Single edits to a minibinder modelled against an Alteromonadaceae LprI-domain protein

Target, a lysozyme inhibitor LprI N-terminal domain-containing protein: MLLLAPLASQAAPSAKDIETSCKNASTRSVTYSMCLDEKLKTTQTSYDAWIQSREIELEKVAKDTGRESIIYEFKKSNDFYKQFIESQCRRVFFENQSKGNAADRYRVCKIRQMLSRIEQMEQEAE

Starting binder, 64 residues: NPNPTQNALQAAKLMQEGGLSPGQQRDAVRIMREQLEAEAAGEAEDELTDEQRMLFEFLIEEAE

Structure prediction before any mutation:
């Protein structure tokens, strides 16, 4: 019944916050790249969960109203967004291939894009 | 923080996943070769495991 969201001041970390956190936490045994890889996995899980939650909500709306386009267009847009994320972040990787940190830039790119999409879904669900 | 070995591992992963253009495949192969060459010269910051090295050799051969 009552779902009080946490205060808005506790928004999810930005990609920049994640970069800073991984730089500060890096050690000989847990490198910056390892930290980013773990953050990417966590972000991916959250992203997938948001998609699933929104699909369930919109499937119900589509069923209740008979308007199949509601869920169809949402699924279609998600498929395109997944393709965009991979294409964009592969571009980042190859553009930076001579700089030595291209793999880490790829990870940050994916984290940033997924967090941005999560924010969009949060706003749309309000 | 430069990490050429991580770049090479990522290049190999992208080769395995597919969907690279011919130019991107050539770039990924170059990155993997540079890691193998650096290891052979004793210049690599990190070294591949035997399994990873075999994978690089396989992916390079299949691309060429």
């Amino acid at each position: 019944m009552l779902l009080l969201a946490p205060l808005a001041s506790q928004a999810a970390p930005s990609a920049k916050d994640i970069e800073t956190s991984c730089k500060n936490a890096s050690t000989r045994s847990v490198t910056y790249s390892m930290c980013l890889d773990e953050k990417l996995k966590t972000t991916q899980t959250s992203y997938d969960a948001w998609i699933q939650s929104r699909e369930i909500e919109l499937e119900k709306v589509a069923k209740d109203t008979g308007r199949e386009s509601i869920i169809y267009e949402f699924k279609k847009s998600n498929d395109f967004y997944k393709q965009f994320i991979e294409s964009q972040c592969r571009r980042v990787f190859f553009e930076n291939q001579s700089k030595g940190n291209a793999a880490d830039r790829y990870r940050v790119c994916k984290i940033r894009q997924m967090l941005s999409r999560i924010e969009q879904m949060e706003q749309e669900a309000e | 923080n430069p990490n050429p070995t991580q770049n090479a591992l990522q290049a190999a992963k992208l080769m395995q996943e597919g969907g690279l253009s011919p130019g991107q495949q050539r770039d990924a192969v170059r990155i993997m070769r540079e890691q193998l060459e650096a290891e052979a010269a004793g210049e690599a910051e990190d070294e591949l495991t035997d399994e990873q090295r075999m994978l690089f050799e396989f992916l390079i051969e299949e691309a060429e």

The site was a largely helical surface of the target, comprising the aromatic residues F93, F94 and Y106, the charged residues E86, R90 and R107, the polar S33 and Q97, and a stretch from the loop residue G100 to A103. The binder faced it with its first two helices and the adjoining loops. All structures and binding effects described here came from computation, not experiment. Each round made one edit to the binder and compared the result with the parent sequence, meaning the best design up to that point.

Round 1 made the edit Q6N in the binder's first helix, and predicted binding was essentially unchanged. The glutamine had rested against target S33 and hydrogen-bonded to target R107. The shorter asparagine kept the bond to R107 and formed others to target S33 and D104, while binder A28 came into contact with target F94. The added contacts brought no clear advantage, so Q6 was retained.

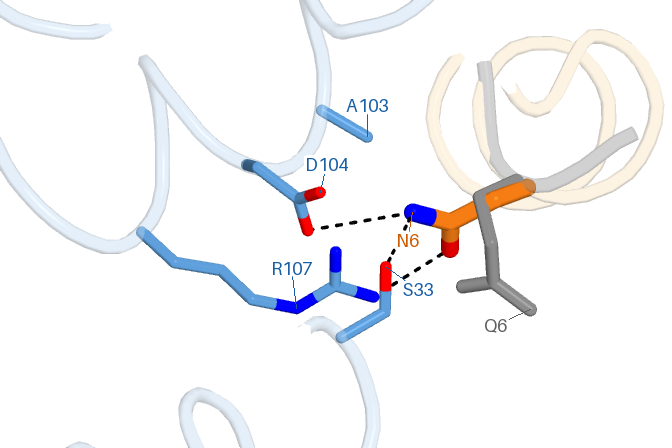
Q6N beside target S33, A103, D104 and R107, with the old side chain in gray, the new one in orange and the target's residues in blue. The close-ups each come from a single predicted structure, whose polar contacts are dashed; the text counts only contacts that most of the models share.

In round 2, Q10M, also in the first helix, was predicted to bind far better. The glutamine had lain against target F93, A103 and Y106. Methionine kept these partners and reached target R107 as well, and binder L14 gained contact with target Y106. A flexible, nonpolar side chain probably suited these aromatic surroundings better than an amide, which is costly to bury without hydrogen-bond partners. The edit was carried into the parent sequence.

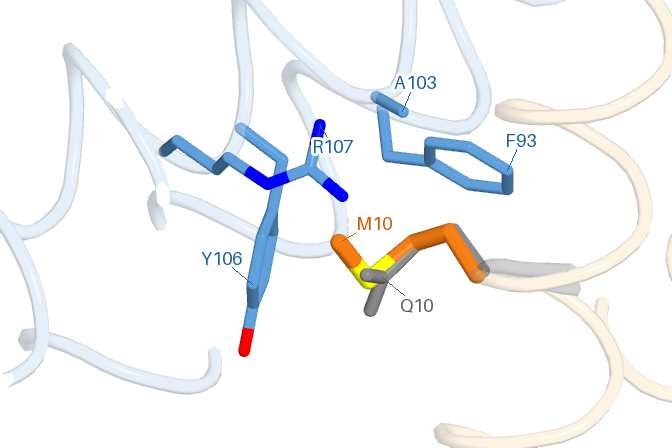
Q10M among target F93, A103, Y106 and R107.

Round 3 shortened the same residue with M10A, and the design was predicted to bind far worse. Alanine still touched target F93 and A103 but no longer reached Y106 or R107. Nonpolar character alone therefore seemed insufficient, and the position appeared to need enough length to fill the space. M10 stayed.

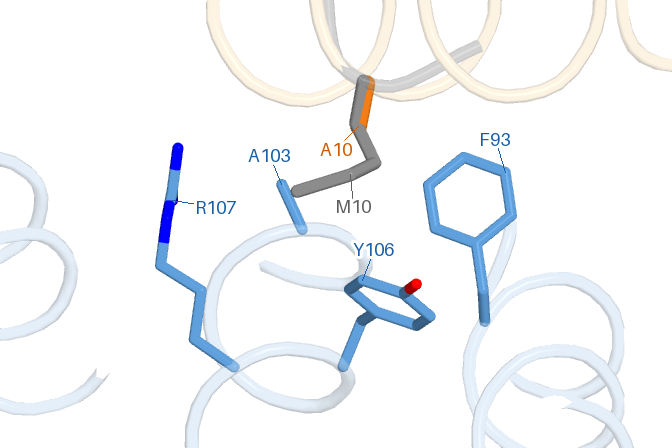
M10A with target F93, A103, Y106 and R107.

Far worse binding was predicted for A28E, the edit to the second helix in round 4. In the parent sequence, this alanine sat against target F94. With glutamate, the complex could not be placed reliably, so its contacts could not be interpreted. A larger, charged group may have been hard to accommodate beside the aromatic ring, and the alanine was kept.

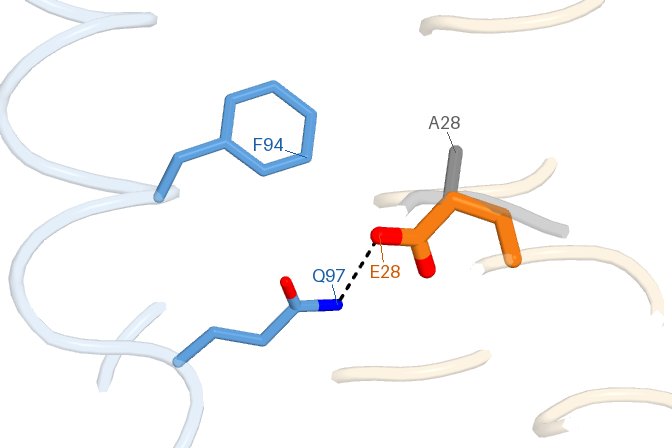
A28E near target F94 and Q97.

Round 5 tested Q6L, which was predicted to bind far worse than the parent sequence. Leucine only grazed target S33 and A103, and it could not replace the glutamine's hydrogen bond to target R107. Since asparagine had been tolerated, the loss suggested that this position needed a polar group. The edit was discarded.

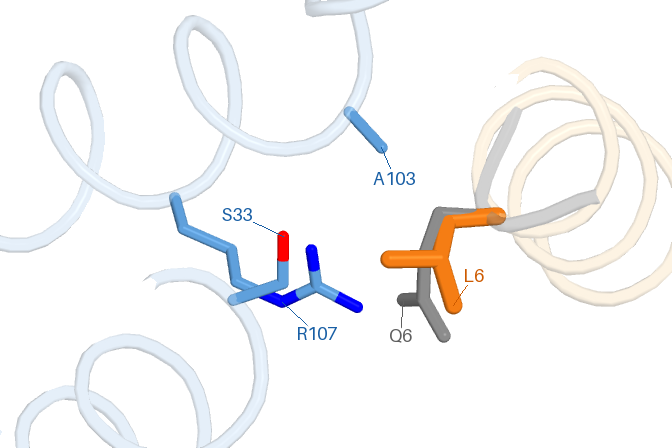
Q6L beside target S33, A103 and R107.

In round 6, G18Q changed the loop after the first helix and gave far worse predicted binding. The glycine backbone had hydrogen-bonded to target R90, whereas glutamine made no lasting contact with the target. Further away, binder N7 lost its bond to the backbone of target G100, and binder A11 lost contact with target F93. Glycine can adopt backbone angles that other residues disfavor, so replacing it may have altered the turn and shifted the binder. G18 was retained.

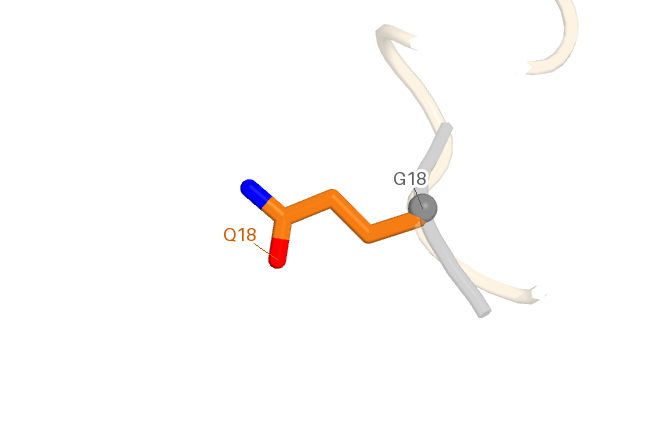
G18Q, with the old binder laid onto the new pose and no target residue near enough to be drawn.

The round 7 edit, A11R in the first helix, was predicted to bind worse. Arginine preserved the alanine's contact with target F93 and added a hydrogen bond to target Q97. However, binder N7 gave up its bonds to the backbone of target G100 and A102 and bonded to Q97 instead, while binder K13 came close to the similarly charged target K110. The bulky side chain seemed to disturb more than it contributed, and it was not adopted.

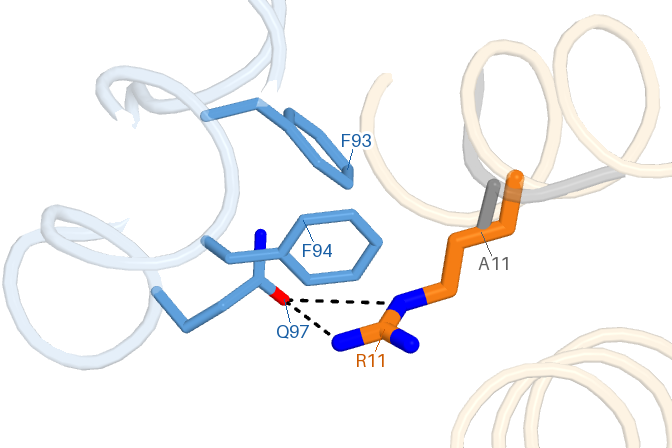
A11R with target F93, F94 and Q97.

Round 8 returned to position 6 with Q6R, for which the prediction was far worse binding. Arginine still lay against target S33, but the hydrogen bond to target R107 disappeared. The glutamine's amide oxygen can accept a bond from R107, whereas an arginine side chain offers donors and a positive charge, a likely mismatch with that neighbor. Q6 remained.

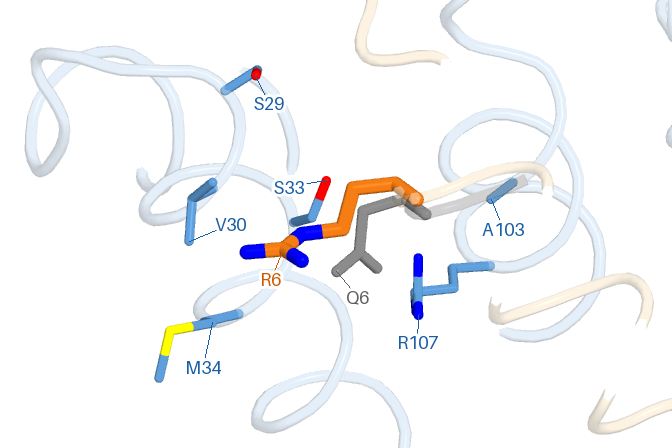
Q6R among target S29, V30, S33, M34, A103 and R107.

Q24I, made in the second helix in round 9, was predicted to bind far worse. Both glutamine and isoleucine leaned on target F94, so the contacts did not explain the drop. Isoleucine branches close to the backbone and may have fitted the helix or the ring less well. The parent sequence kept its glutamine.

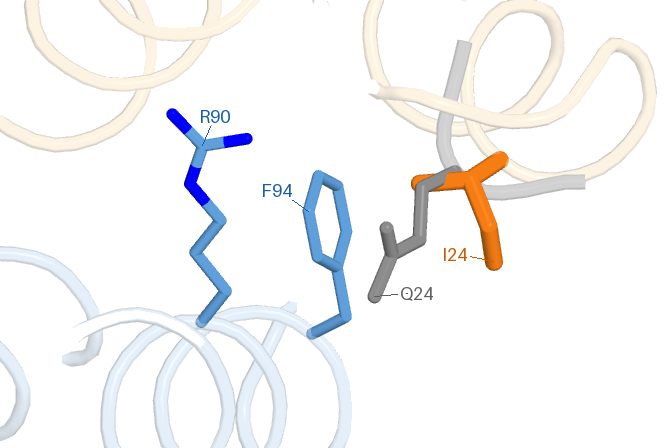
Q24I near target R90 and F94.

Round 10 reversed a charge at the end of the first helix with E17R, and predicted binding became worse. The glutamate had formed a salt bridge with target R90 while lying near the negatively charged target E86. Arginine paired with E86 instead and hydrogen-bonded to target Y106, but it also approached the positively charged target K110. Each residue thus met both attraction and repulsion, and the pairing with R90 appeared to be the more useful arrangement. E17 was kept.

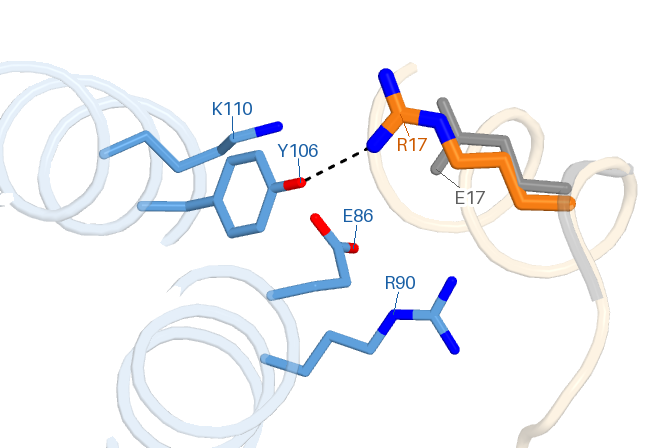
E17R among target E86, R90, Y106 and K110.

In round 11, the loop edit L20M was predicted to bind worse. Leucine had nestled against target R90 and F94, but methionine touched only F94, and binder L14 also lost contact with that ring. The branched shape of leucine probably held this nonpolar cluster together better than a linear chain of similar size. The edit was dropped.

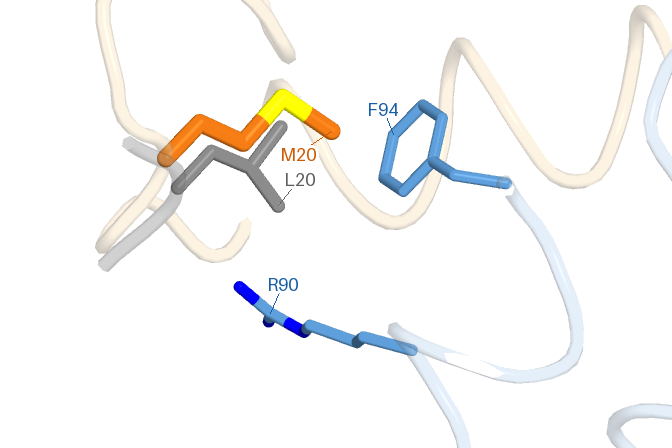
L20M beside target R90 and F94.

Round 12 introduced Q24G, with worse predicted binding as the result. Without a side chain, the position scarcely reached target F94, and binder D27 lost a hydrogen bond to target Q97. Glycine also tends to destabilize helices. Q24 stayed, although the still poorer result with isoleucine indicated that contact with F94 was not the only requirement here.

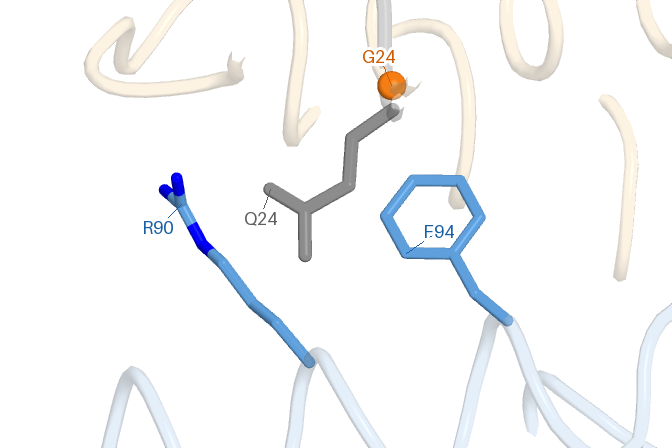
Q24G near target R90 and F94.

I31V, the round 13 edit in the second helix, was also predicted to bind worse. Isoleucine had reached target F93, whereas valine, one carbon smaller, lost that contact and merely brushed target Q97. Binder D27 lost both its hydrogen bond and its packing with Q97. The extra reach toward F93 seemed to matter, and I31 was retained.

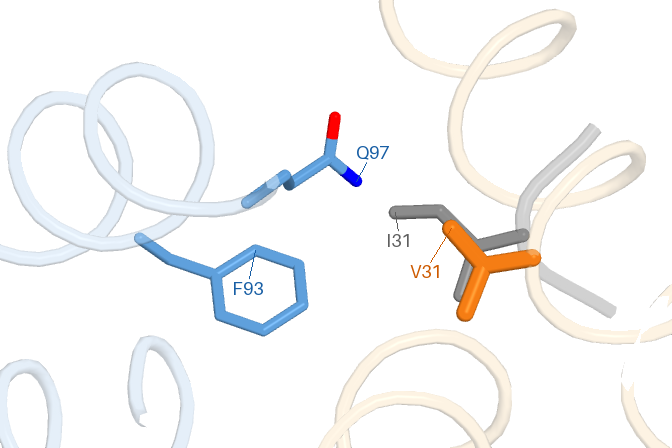
I31V with target F93 and Q97.

In round 14, N7S in the first helix was predicted to bind far worse. The asparagine had hydrogen-bonded to the backbone of target G100, A102 and A103 and rested against A102. Serine made only glancing contact with this stretch and with target F93. Although polar, it was probably too short to engage the backbone, and it was not carried forward.

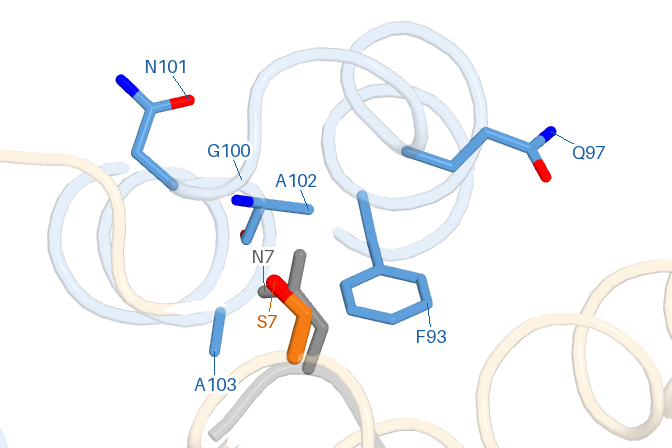
N7S beside target F93, Q97 and G100 to A103.

Round 15 tried N7D, and this design was predicted to bind better. Aspartate kept the hydrogen bonds to the backbone of target A102 and A103, lost the one to G100, and fitted against G100, N101 and A102. This stretch begins a target helix, where exposed backbone NH groups favor a negatively charged acceptor, which plausibly explained the gain. The improvement came even though binder D27 lost its contacts with target Q97. D7 joined M10 in the parent sequence.

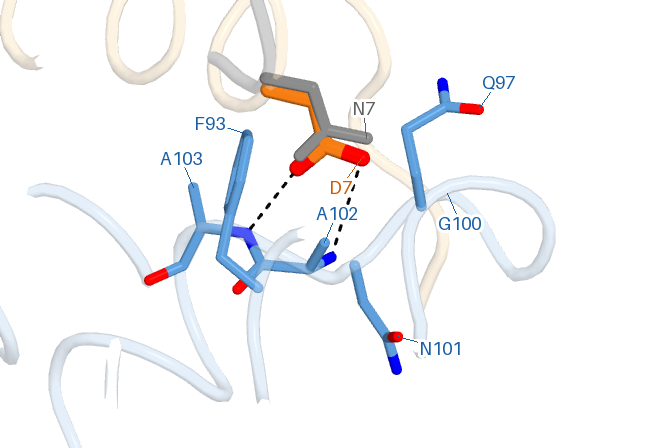
N7D beside target F93, Q97 and G100 to A103.

In round 16, Q6E was predicted to bind worse than this updated parent sequence. Glutamate stayed against target S33 and turned the hydrogen bond to target R107 into a salt bridge, and binder D27 regained its contacts with target Q97. These apparently favorable changes did not account for the outcome. The cost of partly burying a charge, or of placing it beside binder D7, may have outweighed them. Q6 was kept.

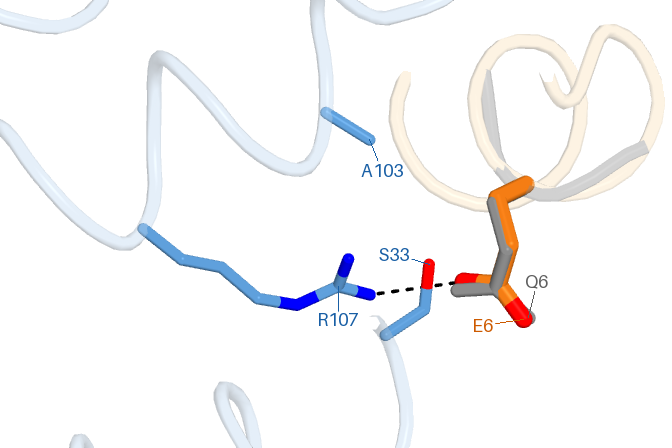
Q6E with target S33, A103 and R107.

Round 17 made the edit M54A in the third helix, and predicted binding stayed about the same. Neither methionine nor alanine had any persistent contact with the target, consistent with a position outside the interface. The parent sequence was left unchanged.

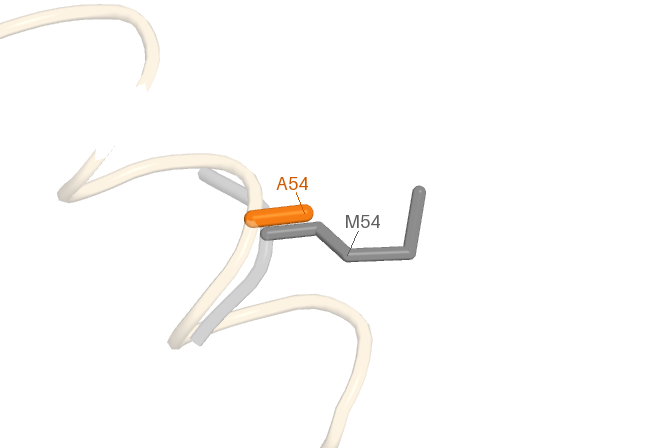
M54A, with no target residue close enough to be shown.

The best design overall carried Q10M and N7D. It was predicted to bind far better than the starting design, and its interface was modelled with confidence.

Final binder: NPNPTQDALMAAKLMQEGGLSPGQQRDAVRIMREQLEAEAAGEAEDELTDEQRMLFEFLIEEAE

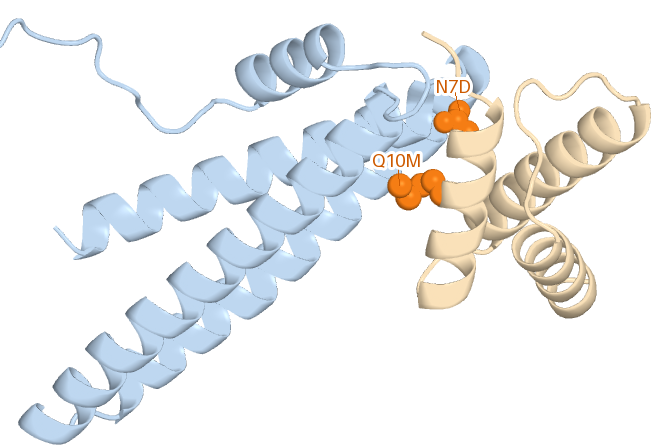
The whole final complex, with the target in pale blue, the binder in pale orange and the side chains that differ from the start as orange spheres.

Taken together, the predictions favored a binder that covered the target's aromatic residues with closely fitting, mostly nonpolar side chains. Binder position 10 did best with a long, flexible methionine spanning target F93, A103, Y106 and R107. Around target F93 and F94, the preferred binder residues were small alanines at 11 and 28, leucine at 20, glutamine at 24 and isoleucine at 31. Binder L14 lay among all the aromatic rings of the site but was never edited.

At the polar edges, the predictions favored aspartate at binder position 7, facing the backbone of target A102 and A103, and a neutral amide at position 6, facing target S33 and R107. Target R90 was best served by the salt bridge from binder E17 and the backbone bond from binder G18. The changes to avoid were shortening binder positions 7, 10 or 31, putting large charged residues at 11 or 28, placing leucine or a charge at 6, reversing the charge at 17, and replacing the loop glycine at 18. An added hydrogen bond or salt bridge did not by itself ensure better predicted binding.